# Refining a nanobody against a GCN5-like N-acetyltransferase

The target is a bacterial GCN5-like N-acetyltransferase, or possibly one domain of it. Its binding site is assembled from helices, strands and loops, mixing aromatic side chains, acidic groups and exposed backbone.

Target sequence: MPDMLVKLYDLPDNGALLERLRGEGITVKRAMTGDKQAIVDFVGHHFTDSWRNECETAFSPLPVHCYIAVKEGSVIGFACHDVVMKNFFGPTGVLDDYRGLGIGKALLLECLSAMRQNGYGYAIIGWVEDALPFYEKCVGAIAIPDSFPGVFRDMIKLG

Starting nanobody (VHH): QVQLVETGGGLVQAGGSLRLSCATSGFILSRYTAGWYRQAPGKERELVASIDPLGYTDYADSVKGRFTISRDNAKNTISLEMNSLKPDDTAVYYCNIFSGRQALFGNWGQGTQVTVSS

In silico complex, binder last:
């Protein structure tokens, strides 16, 4: 339900996890602009059109605000930062066949590390429901009281 | 316990209509993004339609204008109205949920078969 706050100065190292994933044939990397359409289409096909729109905007800035997980030449997960709002992490998703392998954590840490390098002291993870324990465990995120629906209340309602 | 039960599938002639229903329990439906997915033989499961907690809806290009997703939070149901059905719509249809901004977990039900004859 809440948004969550992350202390970017306390991030755990991602190197060992990235190396382990690479040993399993999974590369986590910043998206390149040449792959924009393939990644944007992946997000729209497997998740939502709303997330496709946000992922598309991640390709406007340099460096690109999108990280992907790749196996055997195919995108199997993604995460964005600074797309719904400045200082926000998300959206993020991993294909169900590839969940439980640490890919979500690796994508999260890459985005948060990039945000720290951009000069942020803290980051916000928006609209966290059943993922609250995941973010607490991975990065020590702290729930923000009374933050639902928060900034998302300004979206145009369809219906 | 989170439960999602799909019903309403069946055999229908091309051009026909069906209404799928997903009964949910064990969570507050209004707080989740909900979606209908489908999987044809030999293909990956794909998103067909979704509705977020704010009521914003998305559709796959292949079904836009023909399918309508809706949600009844009081009855804990998610529905998919399917019109102008084509043989290519033949698949097992599943409902599922995920957090508003993260798709890292999920529970799949048994699904409901939709078969569209030519």
């Amino acid at each position: 339900m809440p948004d969550m706050l992350v202390k970017l100065y306390d991030l755990p190292d991602n190197g060992a996890l990235l190396e382990r994933l690479r040993g399993e044939g999974i590369t986590v990397k910043r998206a390149m602009t040449g792959d924009k359409q393939a990644i944007v289409d992946f997000v729209g096909h497997h998740f939502t059109d709303s997330w496709r729109n946000e992922c598309e905007t991640a390709f406007s800035p340099l460096p690109v605000h999108c990280y992907i997980a790749v196996k055997e030449g195919s995108v199997i997960g993604f995460a964005c930062h600074d797309v719904v709002m400045k200082n926000f992490f998300g959206p993020t998703g991993v294909l169900d066949d590839y969940r439980g392998l640490g890919i979500g954590k690796a994508l999260l840490l890459e985005c948060l590390s990039a945000m720290r390098q951009n000069g942020y002291g803290y980051a916000i993870i928006g609209w966290v429901e059943d993922a609250l324990p995941f973010y607490e465990k991975c990065v020590g995120a702290i729930a923000i009281p009374d933050s639902f629906p928060g900034v998302f209340r300004d979206m145009i309602k369809l219906g | 316990q989170v439960q999602l039960v799909e019903t309403g599938g069946g055999l229908v002639q091309a051009g026909g209509s069906l209404r799928l229903s997903c009964a949910t329990s064990g969570f507050i439906l209004s707080r989740y993004t909900a979606g209908w997915y489908r999987q044809a033989p030999g293909k990956e499961r794909e998103l067909v339609a979704s509705i977020d907690p704010l009521g914003y809806t998305d559709y796959a290009d292949s079904v836009k204008g023909r399918f309508t997703i809706s949600r009844d939070n009081a009855k804990n149901t998610i529905s998919l109205e399917m019109n102008s059905l084509k043989p290519d719509d033949t698949a097992v249809y599943y409902c599922n949920i995920f957090s508003g901004r993260q798709a890292l977990f999920g529970n799949w039900g048994q699904g409901t078969q939709v078969t569209v004859s030519s």

Numbering runs sequentially along each chain and follows no antibody scheme. Nothing here is measured: all structures and effects on binding are computed predictions.

In the starting complex, the binder's third complementarity-determining region (CDR3) pairs its backbone with target strand residues Thr92 and Val94. CDR1 lies beside target Asp130, while CDR2 reaches target Asp49 and Trp127. Each variant is built on, and compared with, the best design so far, called the working design.

## Thr33Asn

The binder's Thr33, in CDR1, only grazes target Thr48. With asparagine in its place, binding is expected to increase greatly.

Asn33 rests against Thr48, and binder residues 31 and 32 gain hydrogen bonds to target Trp127 and Asp130, although binder Leu47 and Leu54 give up some contacts. A better-seated CDR1 may explain the gain. Asn33 enters the working design.

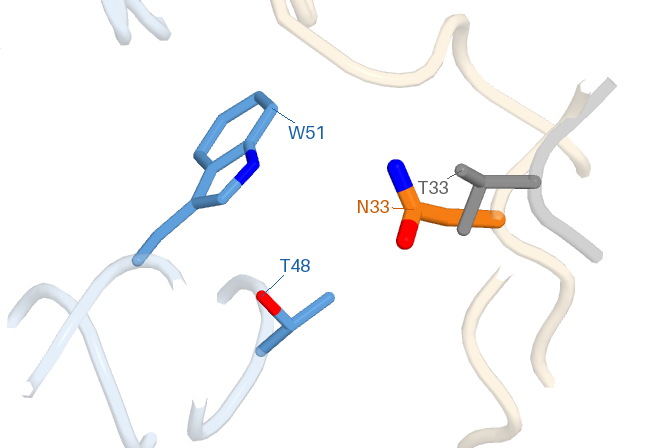
Thr33Asn beside target Thr48 and Trp51, with the old side chain gray, the new one orange and target residues blue. Here and below, any dashes link polar atoms that lie close in one sampled model; only those that persist from model to model count as bonds in the text.

## Tyr32Phe

Binder Tyr32 lies against target Glu129 and Asp130 and hydrogen-bonds to the latter's backbone. Removing its hydroxyl with Tyr32Phe looks about neutral for predicted binding.

Phe32 keeps both neighbours but loses the hydrogen bond, suggesting that this bond adds little. The working design keeps tyrosine.

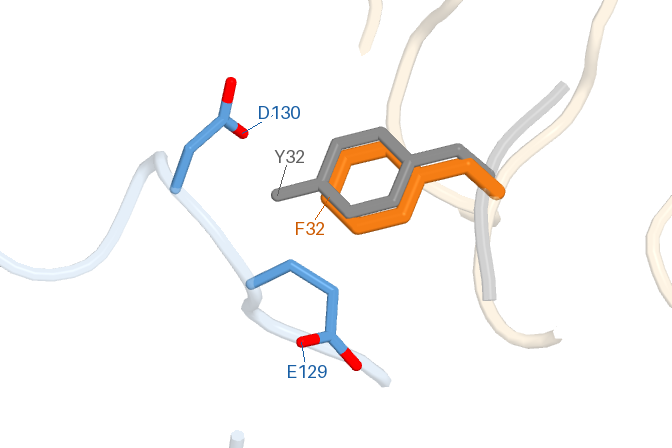
Tyr32Phe beside target Glu129 and Asp130.

## Gln102Tyr

In CDR3, Gln102 touches target Ala131 and hydrogen-bonds to target Tyr135 and the Trp127 backbone. Once Gln102Tyr is introduced, the nanobody is predicted to become a far weaker binder.

No reliable bound arrangement emerges. Perhaps a rigid ring cannot fit where the slender, flexible glutamine does. Gln102 stays.

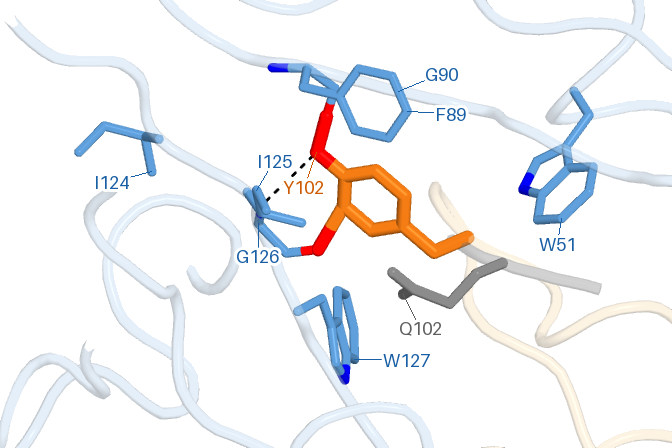
Gln102Tyr near target Trp51, Phe89, Ile125 and Trp127.

## Pro53Leu/Phe98Leu

Pro53 in CDR2 leans on target Trp127, and Phe98 in CDR3 nestles against target Phe47, Thr48 and Trp51. Following their replacement by leucines, the modelled complex is much less stable.

The binder cannot be placed with confidence. Lost loop rigidity or lost aromatic packing could be responsible, but the pair cannot separate them. Neither replacement is kept.

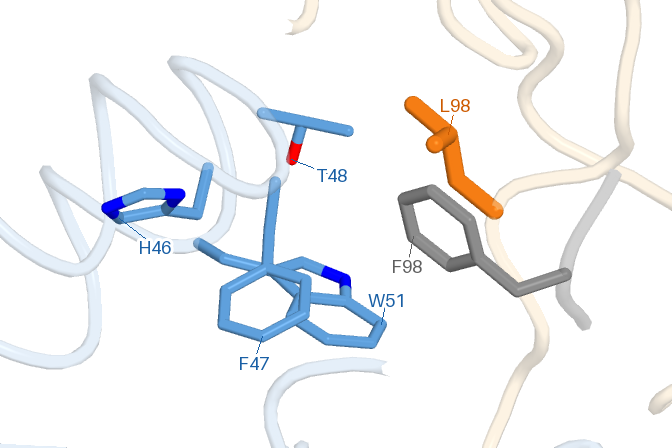
Phe98Leu, overlaid on the earlier design's pose, with target Phe47, Thr48 and Trp51.

## Asp52Asn

Asp52 in CDR2 makes only glancing contact with target Thr48 and Ser50. Given the uncharged asparagine, the nanobody is expected to bind far worse.

Asn52 just brushes target Met155, and CDR1 loses contacts, including that between binder Asn33 and target Thr48. The aspartate may help position the loops despite touching little itself, and it is retained.

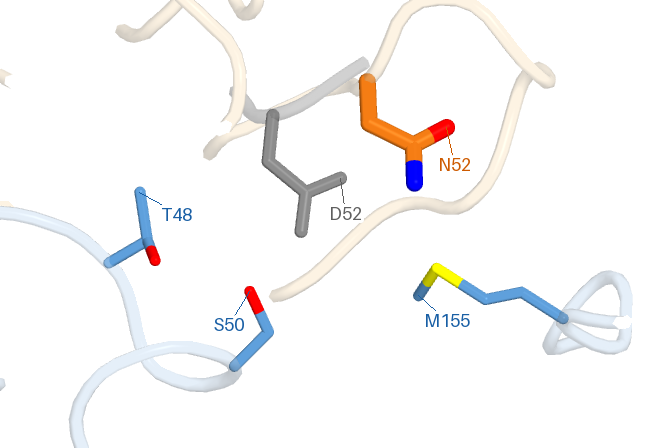
Asp52Asn with target Thr48, Ser50 and Met155.

## Arg31Tyr

Arg31 in CDR1 lies along target Glu129 and Phe148, and its backbone hydrogen-bonds to target Trp127. For the tyrosine variant, binding is expected to fall sharply relative to the working design.

The resulting pose is too uncertain for contacts to explain the loss. Arginine stays.

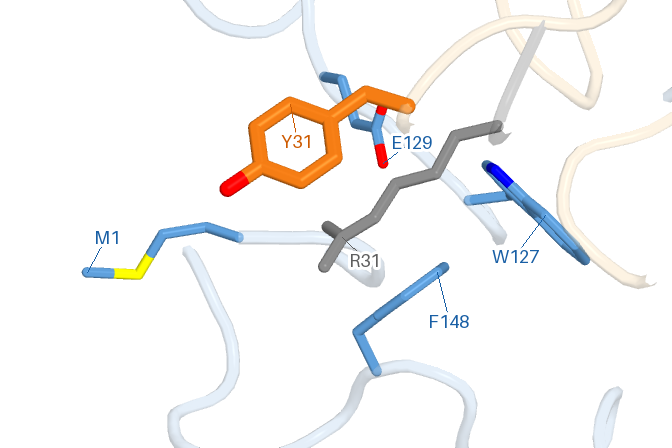
Arg31Tyr among target Met1, Trp127, Glu129 and Phe148.

## Gly100Pro

Gly100 in CDR3 meets the target through a backbone hydrogen bond to Trp51. In the prediction, replacing it with proline seems to help binding.

Pro100 preserves that bond and lays its ring against target Trp127 and Glu129, though binder Arg31 and Gln102 lose hydrogen bonds to Trp127. The added packing probably helps, and a stiffer loop may sacrifice less freedom on binding. Pro100 joins Asn33 in the working design.

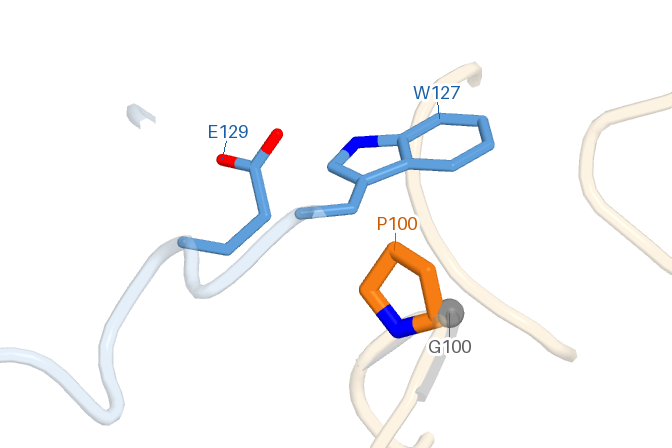
Gly100Pro beside target Trp127 and Glu129.

## Leu104Asp

Leu104 in CDR3 covers target Thr92, Gly93, Val94 and Phe134. With aspartate introduced, the nanobody becomes a much weaker binder in the model.

Asp104 abandons that patch and scarcely reaches target Arg99, while binder Ala103 loses its backbone bond to target Val94. A carboxylate is costly to strip of water, so it probably suits this largely nonpolar surface poorly. Leucine is retained.

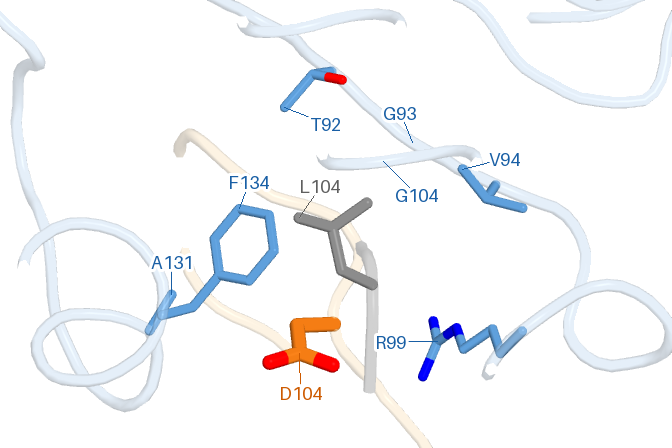
Leu104Asp with target Thr92, Val94, Arg99 and Phe134.

## Asp52Tyr/Arg101Leu

Binder Asp52 now hydrogen-bonds to target Ser50. Arg101 in CDR3 sits among target Val84, Pro91, Trp127 and Phe152, forming a salt bridge with target Glu54 and hydrogen bonds to the Gly90 and Thr92 backbone. Following Asp52Tyr/Arg101Leu, the complex is predicted to be far less stable.

No trustworthy pose results. Tyrosine might crowd CDR2, or leucine might underfill the arginine's pocket; their effects cannot be separated. Both are dropped.

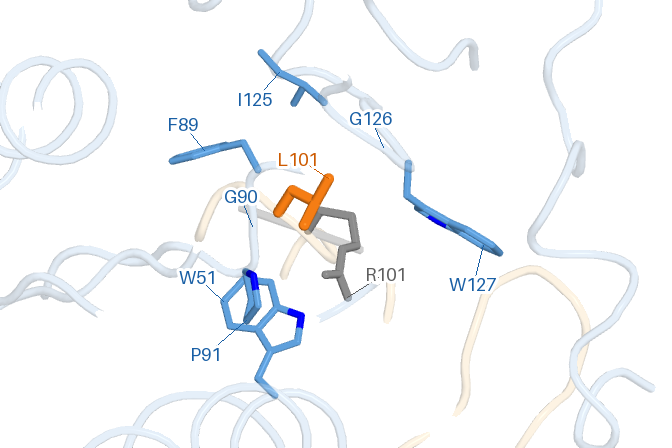
Arg101Leu near target Trp51, Gly90, Pro91 and Trp127.

## Phe98Ile/Leu104Pro

Binder Phe98 contacts target Phe47, Thr48 and Trp51, while binder Leu104 covers the target strand and Phe134. Given isoleucine and proline respectively, the nanobody is expected to bind much worse.

Its placement is uncertain. Proline could distort the neighbouring backbone pairing, and isoleucine lacks a flat aromatic face, so either may contribute. The working design is unchanged.

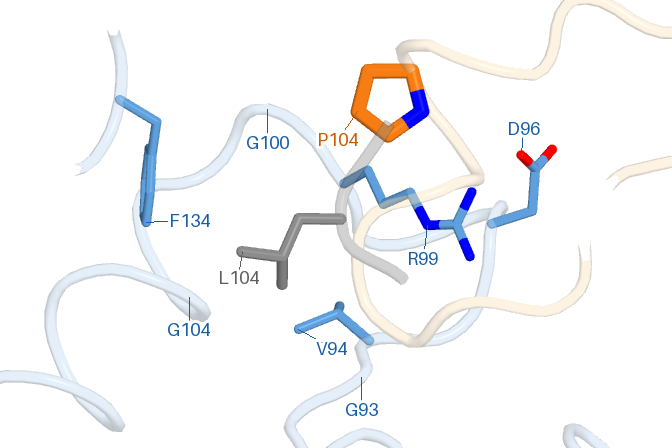
Leu104Pro, overlaid on the earlier design's pose, with target Gly93, Val94 and Phe134.

## Phe105Glu

Phe105 in CDR3 rests on target Ala131 and Phe134, with a backbone hydrogen bond to target Arg99. With glutamate here, binding is expected to decrease.

Glu105 keeps the backbone bond but loses the packing, and binder Ala103 loses its own bond to Arg99. A new salt bridge between binder Asp58 and target Arg52 apparently cannot repay the lost hydrophobic contact. Phenylalanine stays.

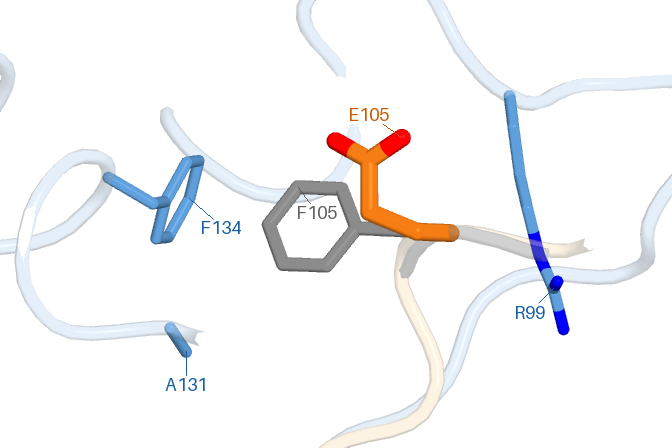
Phe105Glu beside target Arg99, Ala131 and Phe134.

## Arg31Tyr/Phe98Tyr

Binder Arg31 now forms a salt bridge with target Glu129 and touches Phe148, while binder Phe98 still meets target Phe47, Thr48 and Trp51. Making both tyrosine appears to hurt predicted binding.

Tyr31 adds contacts with target Met1 and Trp127 but forfeits the salt bridge. Tyr98 trades packing against Thr48 for a hydrogen bond to its backbone. Either exchange could be unfavourable, and neither is carried forward.

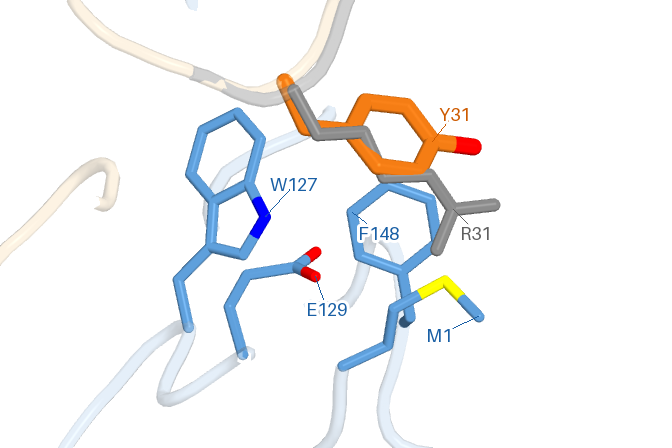
Arg31Tyr in the double variant, with target Met1, Trp127, Glu129 and Phe148.

## Asp52Asn with Pro100 present

Asp52Asn now acts on a design in which binder Asp52 hydrogen-bonds to target Ser50. Once it is introduced, the nanobody is a weaker binder by prediction.

Asn52 holds no lasting contact with the target. Both asparagine variants suggest that similar shape cannot stand in for the carboxylate, which stays.

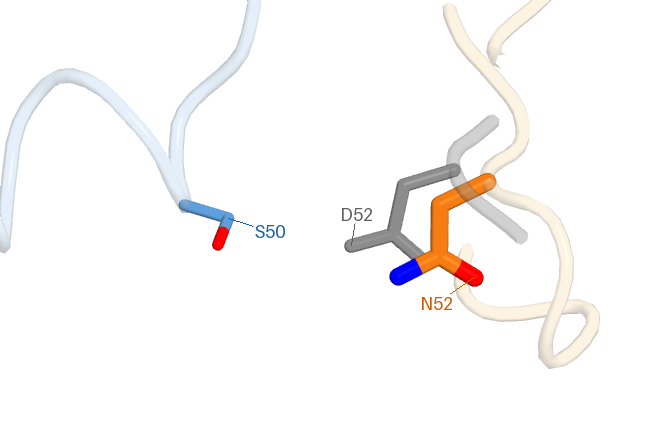
Asp52Asn beside target Ser50.

## Arg31Lys

Lysine preserves the positive charge of binder Arg31, which pairs with target Glu129 and lies against Phe148. Following this replacement, the computed complex is less stable.

Lys31 only skims target Met1 and Glu129. Charge alone seems insufficient, perhaps because lysine lacks arginine's reach and flat guanidinium group. Arg31 is kept.

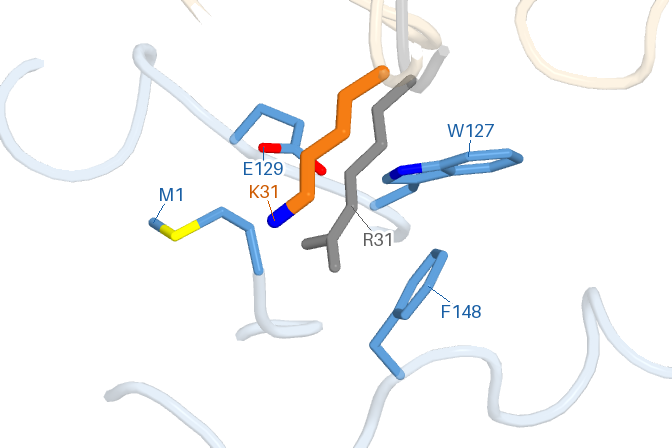
Arg31Lys among target Met1, Trp127, Glu129 and Phe148.

## Arg31Tyr with Pro100 present

Here tyrosine alone replaces binder Arg31, the partner of target Glu129 and Phe148. Given this replacement, the nanobody is predicted to bind worse.

Tyr31 touches both residues and target Met1, but cannot form a salt bridge. Together with the lysine variant, this suggests that arginine's shape and charge both matter. It also means the earlier double variant says little about Phe98Tyr. The working design stands.

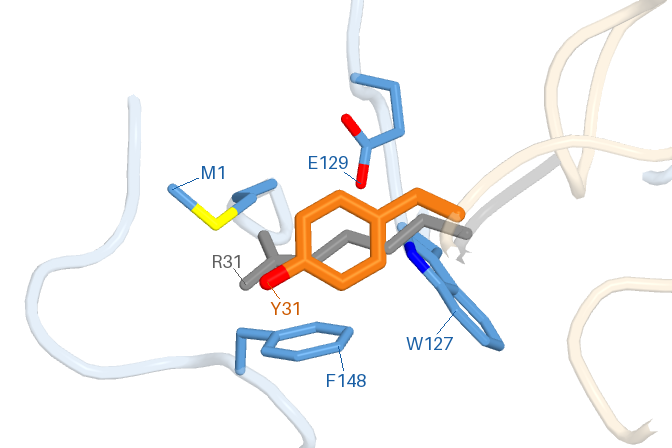
Arg31Tyr with target Met1, Trp127, Glu129 and Phe148.

## Leu54Val/Arg101Glu

Leu54 in CDR2 touches target Met155, Lys157 and Leu158, and binder Arg101 fills its pocket beside target Glu54. With valine and glutamate respectively, binding is expected to decline.

Val54 keeps the same partners. Glu101 retains the backbone bond to target Thr92, but loses the pocket packing and brings negative charge close to Glu54. That makes position 101 the likelier cause, although it is not isolated. Neither replacement is adopted.

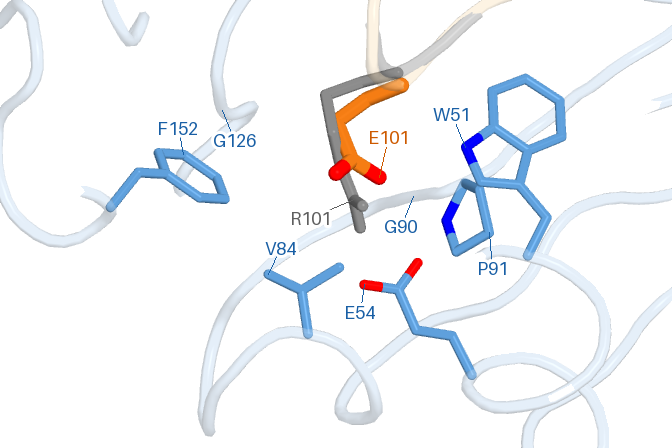
Arg101Glu near target Glu54, Val84, Pro91 and Phe152.

## Tyr32Arg/Arg101Tyr

Binder Tyr32 touches target Glu129 and hydrogen-bonds to Asp130, while binder Arg101 bridges to target Glu54 from its largely hydrophobic pocket. Swapping the two residue types seems to help modelled binding.

Arg32 forms salt bridges with both Glu129 and Asp130, as binder Arg31 loses its own. Tyr101 gives up the Glu54 bridge but keeps the packing against target Val84, Pro91, Trp127 and Phe152, and the Thr92 backbone bond. Plausibly the acidic loop welcomes arginine while the pocket accepts an aromatic ring, but neither replacement can be credited alone. Both are kept.

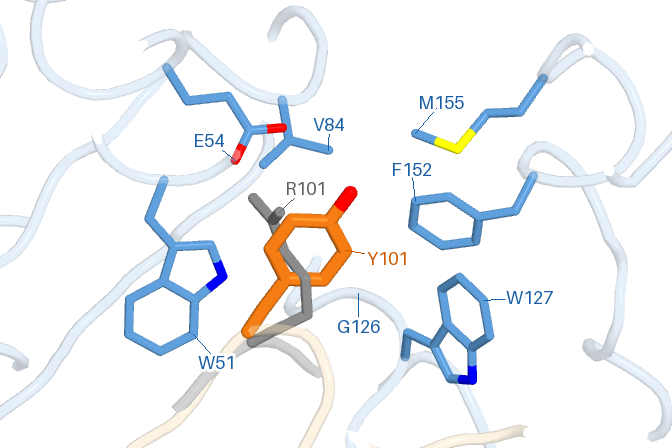
Arg101Tyr among target Glu54, Val84, Trp127 and Phe152.

## Thr33Asn/Gly100Pro/Tyr32Arg/Arg101Tyr

The best design overall combines these four replacements and is predicted, with a confidently modelled interface, to bind far better than the starting nanobody.

Final sequence: QVQLVETGGGLVQAGGSLRLSCATSGFILSRRNAGWYRQAPGKERELVASIDPLGYTDYADSVKGRFTISRDNAKNTISLEMNSLKPDDTAVYYCNIFSPYQALFGNWGQGTQVTVSS

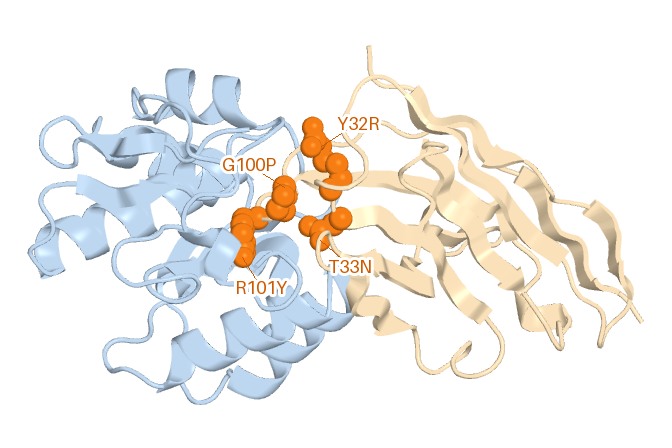
The whole final complex, with the target pale blue, the binder pale orange and the side chains that differ from the start as orange spheres.

## What this target wants from a binder

The predictions favor an interface centred on CDR3, with the backbone of binder residues 101 and 103 paired to the target strand at Thr92 and Val94. Around it they favor hydrophobic side chains: Phe98 against target Phe47 and Trp51, Pro100 against target Trp127, and Leu104 and Phe105 against target Phe134. Binder position 101 appears to need a large side chain with a flat group, either arginine or, alongside Arg32, tyrosine.

In CDR1, they favor Asn33 against target Thr48 and arginines at 31 and 32 facing the acidic Glu129 and Asp130 loop, though Arg32 is seen only with Tyr101. In CDR2, they favor Asp52 near target Ser50.

The predictions argue against acidic residues at binder positions 104 and 105, and probably 101, and against tyrosine at 31 or 102. They also counsel caution with seemingly conservative replacements, since Asp52Asn and Arg31Lys each weaken computed binding.